The target is a bacterial protein containing a DUF1064 domain. Its site is a mostly helical surface, bordered by loop and strand residues, and the binder is a nanobody of 118 residues.

Target sequence: MIRDRTKYGAVRTDGFASKREAHRYRELRLLERSGVITGLECQVAFELQAPASTGTLATVGRYIADFVYIENGRKVVEDAKGVRTHLYQWKRRHFEIQYGMPITEV

Starting nanobody: QVQLVESGGGLVQPGGSLRLSCAASGFTISKGLMIWVRQAPGKGPEWIAYIIDGETKVRDDSTKGRFTISRDNAKNTLYLQMTSLKPEDTALYYCARIVEGSSPFKYRGPGTQVTVSS

Predicted structure:
């Protein structure tokens, strides 16, 4: 199944964009092994949409979350970046409004 | 040799408080994942709180703000402060160290019993 290979094959320690992301991944793996979290996924894309004048939803961008997992039966969307660009801040606001959930920044 | 020894349990009335200790030897608790787990009779293990690289988390749905995790790096000791104890908190409490490359919960202590009863 393509999803299984993409999920784990995309998260090698040398494949992360930063040392911060690689460190966080190792922490989350320990939490998953302990059973505190489940369903750990990396580099998860979320479509950002807005209504077009025709009434249909149009994709206006994507937010790529560093990590997504389940903790205490709730989905957690996590961003492990230390720098908040203006583009990220706009995408974060759009994501939180559209999906009705916060981005956890670590 | 990795060793974890819990203490501080006992019998307490509802509404009472206890402070559990987990003395560690053979490794430094200031790094990696340390976790408190409890197991009540007839139930599976339930994680309660963890600390990893200075970040702490307490399981909110079951403890409802009544428990706090901390550590003393100089004493190499992990703590669980419990307040407003209820009968459903009755369980064997143990600490564990989770490491990569080993079975989950390979390094855990024998536990300390907490019994909340009138």
């Amino acid at each position: 199944m393509i999803r299984d290979r993409t999920k784990y094959g995309a998260v090698r320690t040398d494949g992360f964009a930063s040392k911060r992301e690689a460190h966080r991944y190792r922490e989350l793996r320990l939490l998953e092994r302990s059973g505190v979290i489940t369903g750990l996924e990396c580099q998860v894309a979320f479509e950002l949409q807005a209504p077009a004048s025709t009434g249909t939803l149009a994709t206006v961008g994507r937010y790529i979350a560093d990590f997504v997992y389940i903790e205490n039966g709730r989905k957690v969307v996590e961003d492990a970046k230390g720098v908040r660009t203006h583009l990220y801040q706009w995408k974060r606001r759009h994501f939180e409004i559209q999906y009705g959930m916060p981005i956890t920044e670590v | 040799q990795v060793q974890l020894v819990e203490s501080g349990g006992g019998l307490v009335q509802p509404g009472g408080s206890l402070r559990l200790s987990c003395a560690a030897s053979g490794f430094t608790i200031s790094k990696g994942l340390m976790i408190w787990v409890r197991q009540a009779p007839g139930k599976g293990p339930e994680w309660i709180a963890y600390i990893i690289d200075g970040e702490t988390k307490v399981r909110d749905d079951s403890t409802k703000g009544r428990f706090t995790i901390s550590r003393d790096n100089a004493k190499n000791t992990l703590y669980l402060q419990m307040t407003s104890l209820k009968p459903e908190d009755t369980a064997l409490y143990y600490c564990a160290r989770i490491v990569e490359g080993s079975s989950p919960f390979k390094y855990r202590g024998p536990g300390t019993q907490v019994t909340v009863s009138s």

On the target, Leu30, Leu31 and Val36 form a hydrophobic patch among polar residues that include Arg24, Glu27, Arg33, Ser34, Glu71 and Asn72. Numbering runs sequentially along each chain, without an antibody scheme. All structures and outcomes here are computed, not measured, so real binding may differ. Each mutant is compared with the working design, the best so far, beginning with the starting nanobody.

## Mutant 1

Problem: Does I98V leave the binder's predicted affinity intact?

Solution: Yes, predicted affinity is intact. Valine is one carbon smaller than isoleucine but still rests against target Leu30 and Ser34 from this CDR3 position. Binder Tyr50 gains a hydrogen bond to target Glu71, without evident benefit. Ile98 stays.

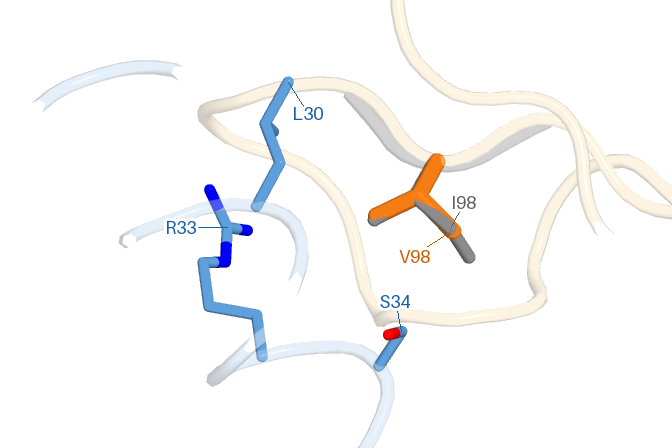
I98V beside target Leu30, Arg33 and Ser34, with the old side chain gray, the new one orange and target residues blue. Dashes in these pictures mark polar contacts in a single prediction; only those that persist from model to model count as bonds in the text.

## Mutant 2

Problem: What happens to binding if we go with I98M+F105L?

Solution: Predicted binding gets much weaker. In CDR3, Ile98 lies against target Leu30 and Ser34, and Phe105 against Ser34. The mutant cannot be placed reliably on the target, so its contacts are unknown and neither edit can be blamed alone. Both are dropped.

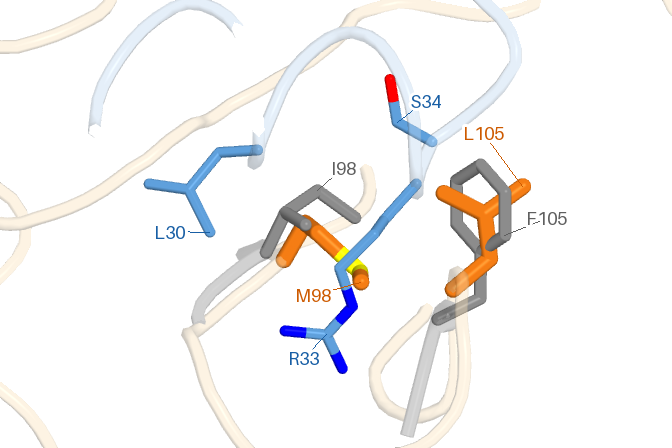
I98M+F105L near target Leu30, Arg33 and Ser34.

## Mutant 3

Problem: Does the E55R+G101L variant bind the target less well than the working design?

Solution: No, it is predicted to bind better. In CDR2, Glu55 pairs with target Arg24 but sits near the like-charged Glu27. Arginine reverses this, forming a salt bridge with Glu27 while lying near Arg24.

In CDR3, Gly101 has no lasting contact, whereas leucine packs against target Arg29, Leu30 and Arg33, and its backbone takes over the hydrogen bond to Arg33 from binder Ser102. Either edit could contribute, and both are carried forward.

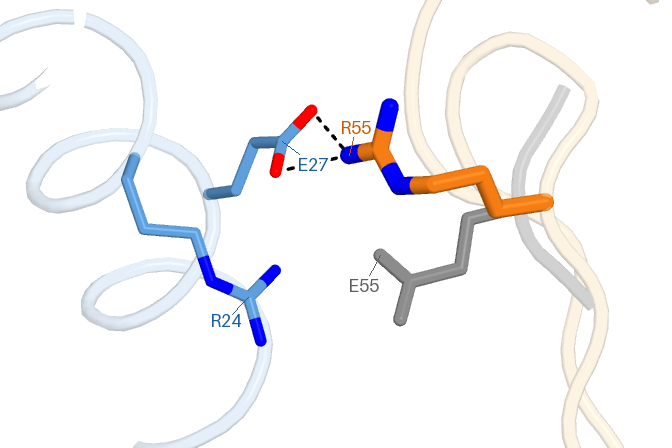
E55R with target Arg24 and Glu27.

## Mutant 4

Problem: For the K57N variant, indicate the direction of any change in binding.

Solution: Upward: predicted binding improves. Lys57 in CDR2 lies against target Glu71 and forms a salt bridge with it, while asparagine makes a hydrogen bond instead. Target Asn72 loses contact with binder Asp61 but gains packing from Trp47 and hydrogen bonds from the backbones of Val58 and Asp60. The shorter side chain may let this edge of the nanobody settle more snugly. K57N is kept.

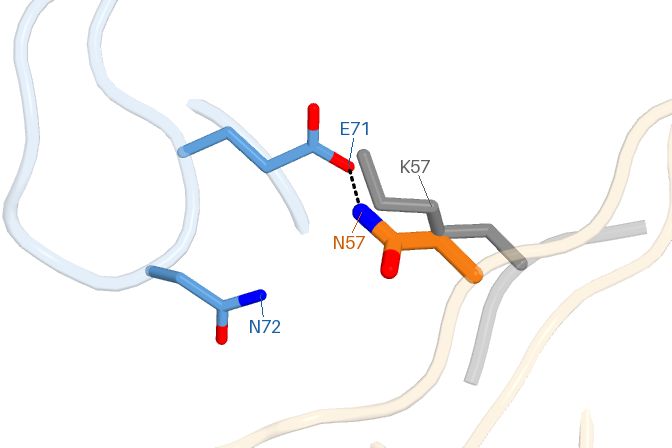
K57N with target Glu71 and Asn72.

## Mutant 5

Problem: What does L101D+P104D do to binding?

Solution: It greatly weakens predicted binding. In CDR3, Leu101 covers target Arg29, Leu30 and Arg33, and Pro104 also meets Arg33. Neither aspartate holds a contact, and the backbone bonds to target Asn72 disappear. Despite its arginines, this surface seems to favor nonpolar packing over negative charge. Neither edit is kept.

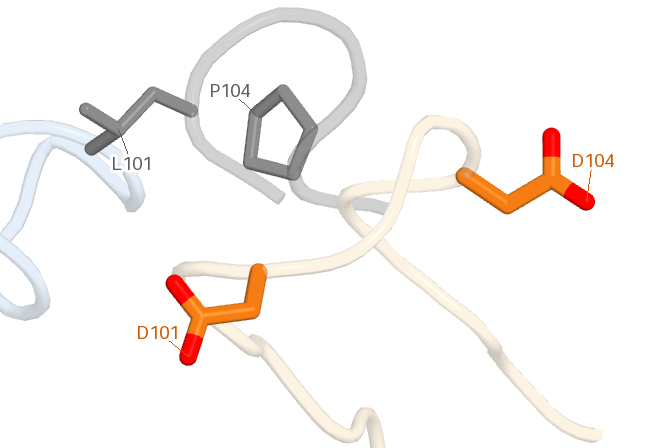
L101D+P104D, with the old binder laid onto the new pose and no target residue close enough to draw.

## Mutant 6

Problem: Does I52V+L101P leave the binder's predicted affinity intact?

Solution: Yes, predicted affinity is about the same. Val52 in CDR2 touches target Glu27 as isoleucine does. Pro101 gives up target Arg29 but retains the packing against Leu30 and Arg33 and the backbone bond to Arg33, which may be the more important contacts. The working design is unchanged.

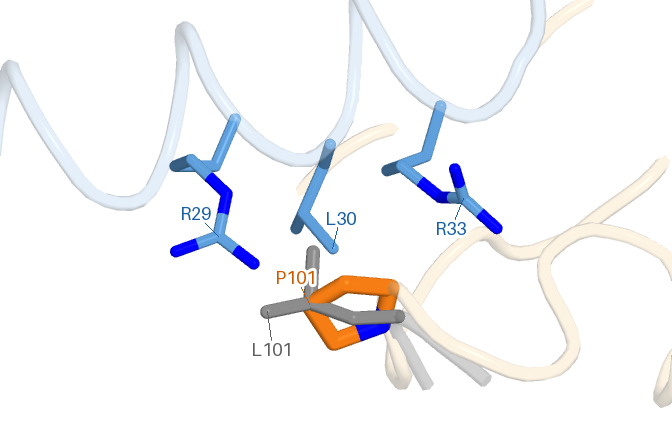
L101P with target Arg29, Leu30 and Arg33.

## Mutant 7

Problem: What happens to binding if we go with Y50W?

Solution: Modelled binding gets far weaker. Tyr50 in CDR2 lays its ring against target Leu31 and Val36 and hydrogen-bonds to Glu71. With tryptophan, no dependable binding arrangement emerges. The larger ring, which lacks tyrosine's hydroxyl, probably cannot do both jobs. Tyr50 stays.

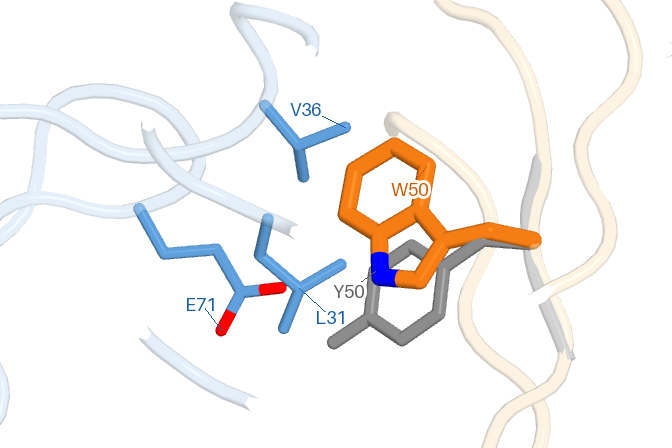
Y50W laid onto the earlier design's pose, with target Leu31, Val36 and Glu71.

## Mutant 8

Problem: Does the L101W variant bind the target less well than the working design?

Solution: Yes, it is predicted to bind far less well. Leucine's packing along the target helix and its backbone bond give way to a glancing contact with Arg33. Target Asn72 also exchanges binder Trp47, Val58 and Asp60 for Arg59. Tryptophan may be too bulky here, shifting the whole nanobody. Leu101 stays.

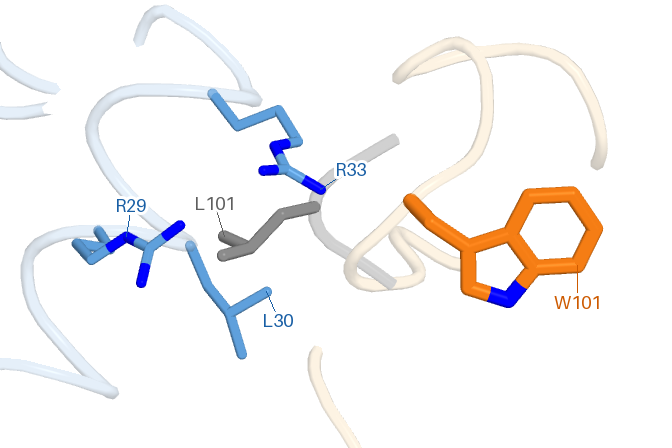
L101W with target Arg29, Leu30 and Arg33.

## Mutant 9

Problem: For the Y50F variant, indicate the direction of any change in binding.

Solution: Downward: predicted binding deteriorates sharply. Phenylalanine keeps the ring that meets target Leu31 and Val36 and removes only the hydroxyl that bonds to Glu71, yet the nanobody's placement becomes uncertain. Together with Y50W, this suggests that the position needs the hydroxyl as well as a ring. The edit is dropped.

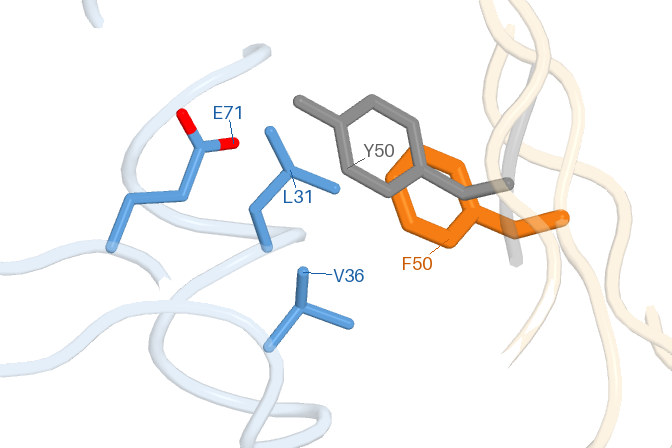
Y50F with target Leu31, Val36 and Glu71.

## Mutant 10

Problem: What does L101G do to binding?

Solution: It weakens predicted binding. Glycine only grazes target Arg33 and leaves Arg29 and Leu30 without leucine's packing, while binder Pro104 and Phe105 lose contacts too. New backbone bonds from binder Val99 and Ser102 to Arg33 apparently do not compensate. This reversal shows that Leu101 contributes in its own right, and it stays.

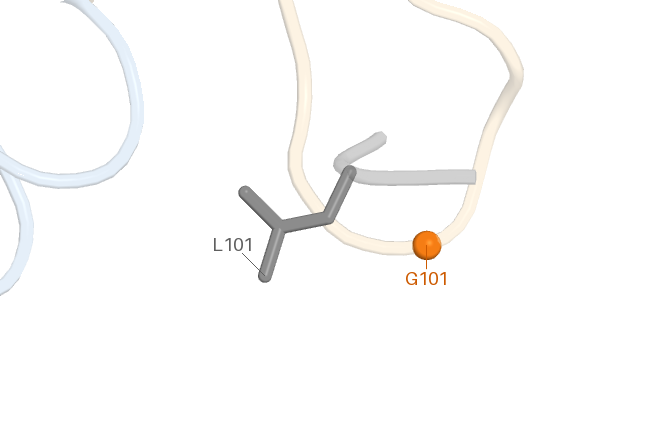
L101G, with the old binder laid onto the new pose and no target residue near enough to show.

## Mutant 11

Problem: Does V99M leave the binder's predicted affinity intact?

Solution: Yes, computed affinity holds. Val99 in CDR3 makes a backbone hydrogen bond to target Arg26, while methionine merely brushes Leu30. That bond appears dispensable, but the longer side chain offers no advantage, so Val99 remains.

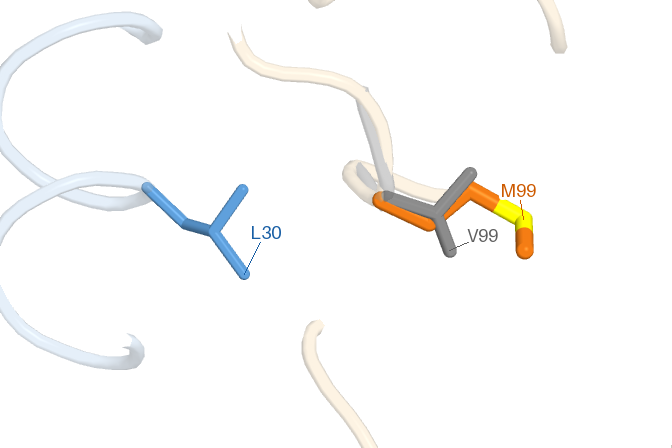
V99M with target Leu30.

## Mutant 12

Problem: What happens to binding if we go with I52R?

Solution: Predicted binding gets much weaker. Arg52 keeps isoleucine's contact with target Glu27 and adds a salt bridge, but binder Arg55 loses its own bridge to that residue. The new charge also lies near target Arg24, and binder Asp53 loses its hydrogen bond to target His23. A second arginine seems to compete for one partner while adding repulsion. Ile52 stays.

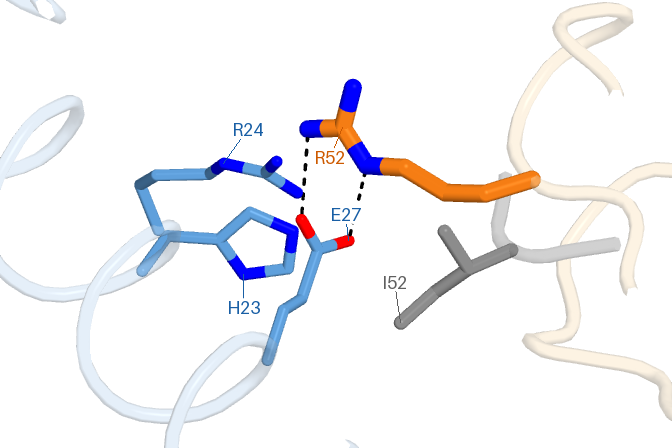
I52R with target His23, Arg24 and Glu27.

## Mutant 13

Problem: Does the I98L variant bind the target less well than the working design?

Solution: No, it is expected to bind better. Leucine meets target Leu30 and Ser34 just as isoleucine does. Binder Pro104 gains contact with Ser34, while Trp47 parts from target Asn72 and Asp53 from target His23. Leucine's branching may seat CDR3 better, though the contacts do not clearly explain the gain. I98L joins the working design.

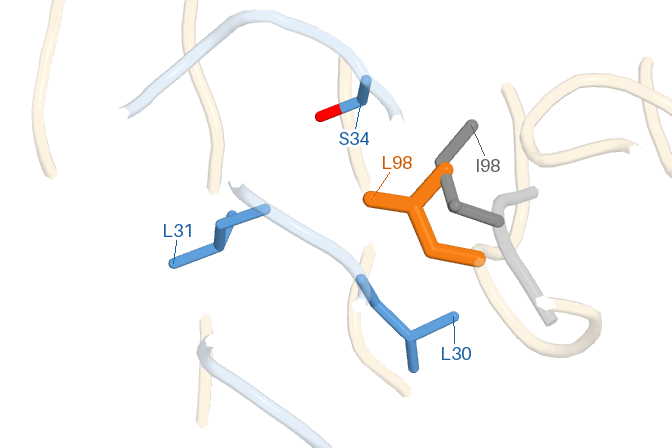
I98L with target Leu30, Leu31 and Ser34.

## Mutant 14

Problem: For the I35F+L101V variant, indicate the direction of any change in binding.

Solution: Downward: predicted binding falls steeply. Ile35 in CDR1 only skims target Ser34 and Val36, whereas phenylalanine presses against Ser34. Val101 retains leucine's contacts except the packing against target Arg33. Farther away, the backbone bonds to target Asn72 are lost. The added ring might tilt the nanobody, but the two edits cannot be separated. Both are dropped.

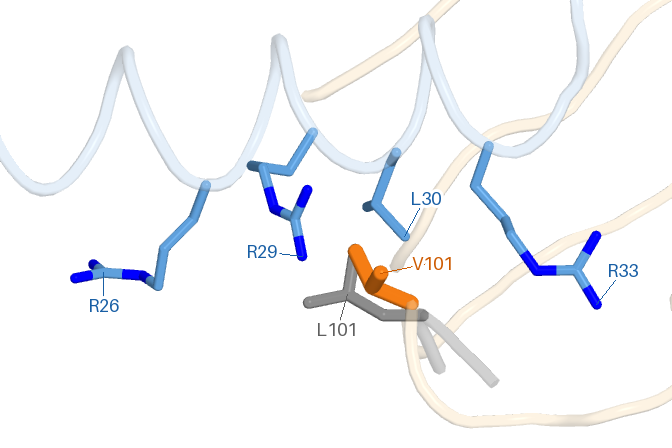
L101V with target Arg26, Arg29, Leu30 and Arg33.

## Mutant 15

Problem: What does R59K+L101Y do to binding?

Solution: It weakens modelled binding. Position 59 in CDR2 hardly reaches target Asn72 with either side chain. Tyr101 trades leucine's packing and backbone bond for a faint contact with target Arg33, while binder Glu100 comes to rest on target Arg26. The contacts point to position 101, although this pair alone cannot establish that. Neither edit is kept.

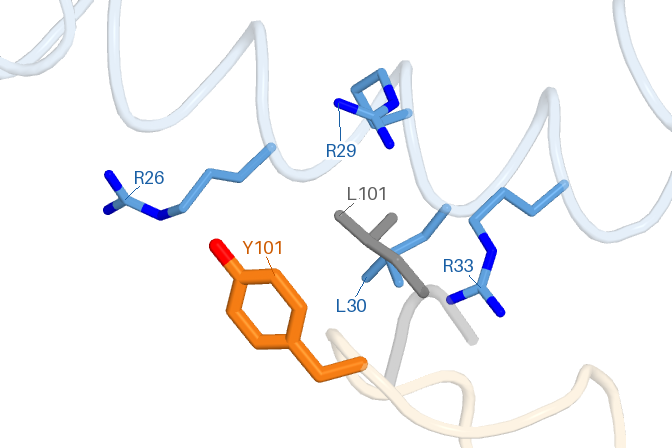
L101Y with target Arg26, Arg29, Leu30 and Arg33.

## Mutant 16

Problem: Does V99I+F105Y leave the binder's predicted affinity intact?

Solution: Yes, predicted affinity is roughly unchanged. Ile99 loses the backbone bond to target Arg26 and lightly touches Leu30. Tyr105 preserves phenylalanine's packing against target Ser34 and adds a hydrogen bond to its backbone. The changes may cancel, or each may matter little. The working design stands.

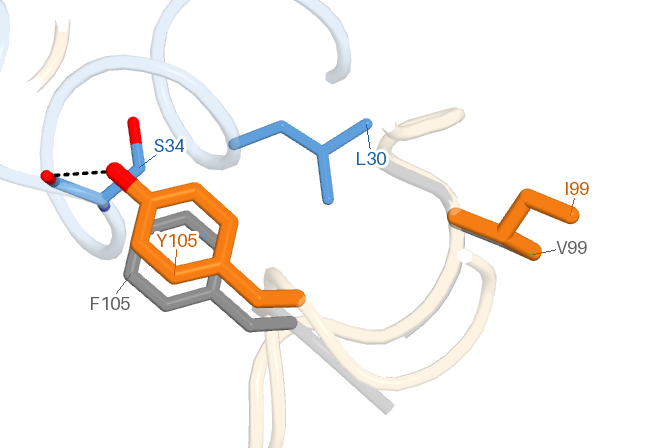
V99I+F105Y with target Leu30 and Ser34.

## Mutant 17

Problem: What happens to binding if we go with R55G?

Solution: Predicted binding gets weaker. Glycine removes the like charge near target Arg24, but also the salt bridge to Glu27. Hydrogen bonds from binder Asn57, Val58 and Asp60 to target Glu71 and Asn72 vanish too, although binder Asp53 gains a backbone bond to Glu27. The bridge seems worth the nearby repulsion, perhaps because it steadies CDR2. Arg55 stays.

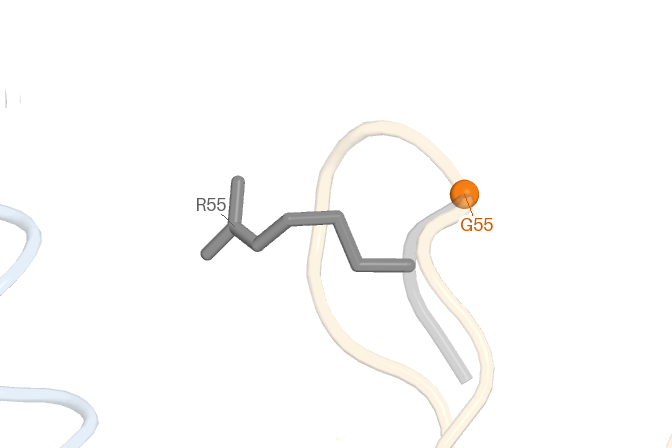
R55G, with the old binder laid onto the new pose and no target residue close enough to draw.

## Mutant 18

Problem: Does the L101Y variant bind the target less well than the working design?

Solution: Yes, it is predicted to bind less well. Tyrosine again gives up leucine's hold on target Arg29, Leu30 and Arg33, only grazing the last. This edit alone is therefore enough to account for the decline with R59K+L101Y. As with tryptophan, a large aromatic ring appears to fit poorly. Leu101 stays.

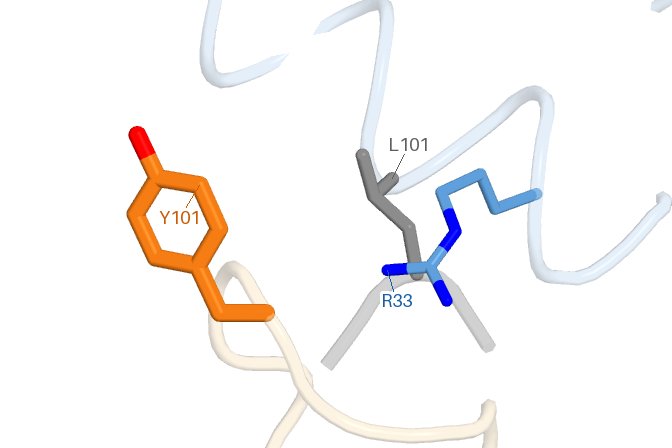
L101Y near target Arg33, with the old binder laid onto the new pose.

## The final design

The best design overall is Mutant 13, which carries E55R+K57N+I98L+G101L. It is predicted to bind far better than the starting nanobody, and its interface is modelled with confidence.

Final sequence: QVQLVESGGGLVQPGGSLRLSCAASGFTISKGLMIWVRQAPGKGPEWIAYIIDGRTNVRDDSTKGRFTISRDNAKNTLYLQMTSLKPEDTALYYCARLVELSSPFKYRGPGTQVTVSS

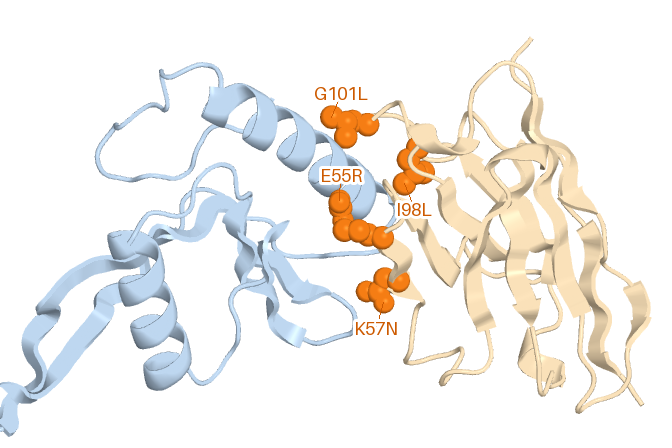
The whole final complex, with the target pale blue, the binder pale orange and side chains that differ from the start as orange spheres.

Along the target helix, the predictions favor medium-sized aliphatic side chains from CDR3: Leu98 against target Leu30 and Ser34, and Leu101 against target Arg29, Leu30 and Arg33. Binder Pro104 and Phe105 extend this packing. Binder Leu33 and Trp47 also cover the hydrophobic patch, though neither is varied here.

In CDR2, the predictions favor precisely placed polar groups. Tyr50 supplies a ring for target Leu31 and Val36 and a hydroxyl for Glu71. Arg55 pairs with target Glu27, beside a compact nonpolar residue at binder position 52. The short, neutral Asn57 bonds to target Glu71, with the neighboring binder backbone engaging Asn72.

Binder position 99 appears tolerant of other nonpolar residues. The choices predicted to weaken binding, and so best avoided, are other aromatics at 50, arginine at 52, glycine at 55 or 101, and large rings at 101. The same holds for I98M+F105L, I35F+L101V and the aspartates of L101D+P104D, each of which can be judged only as a pair.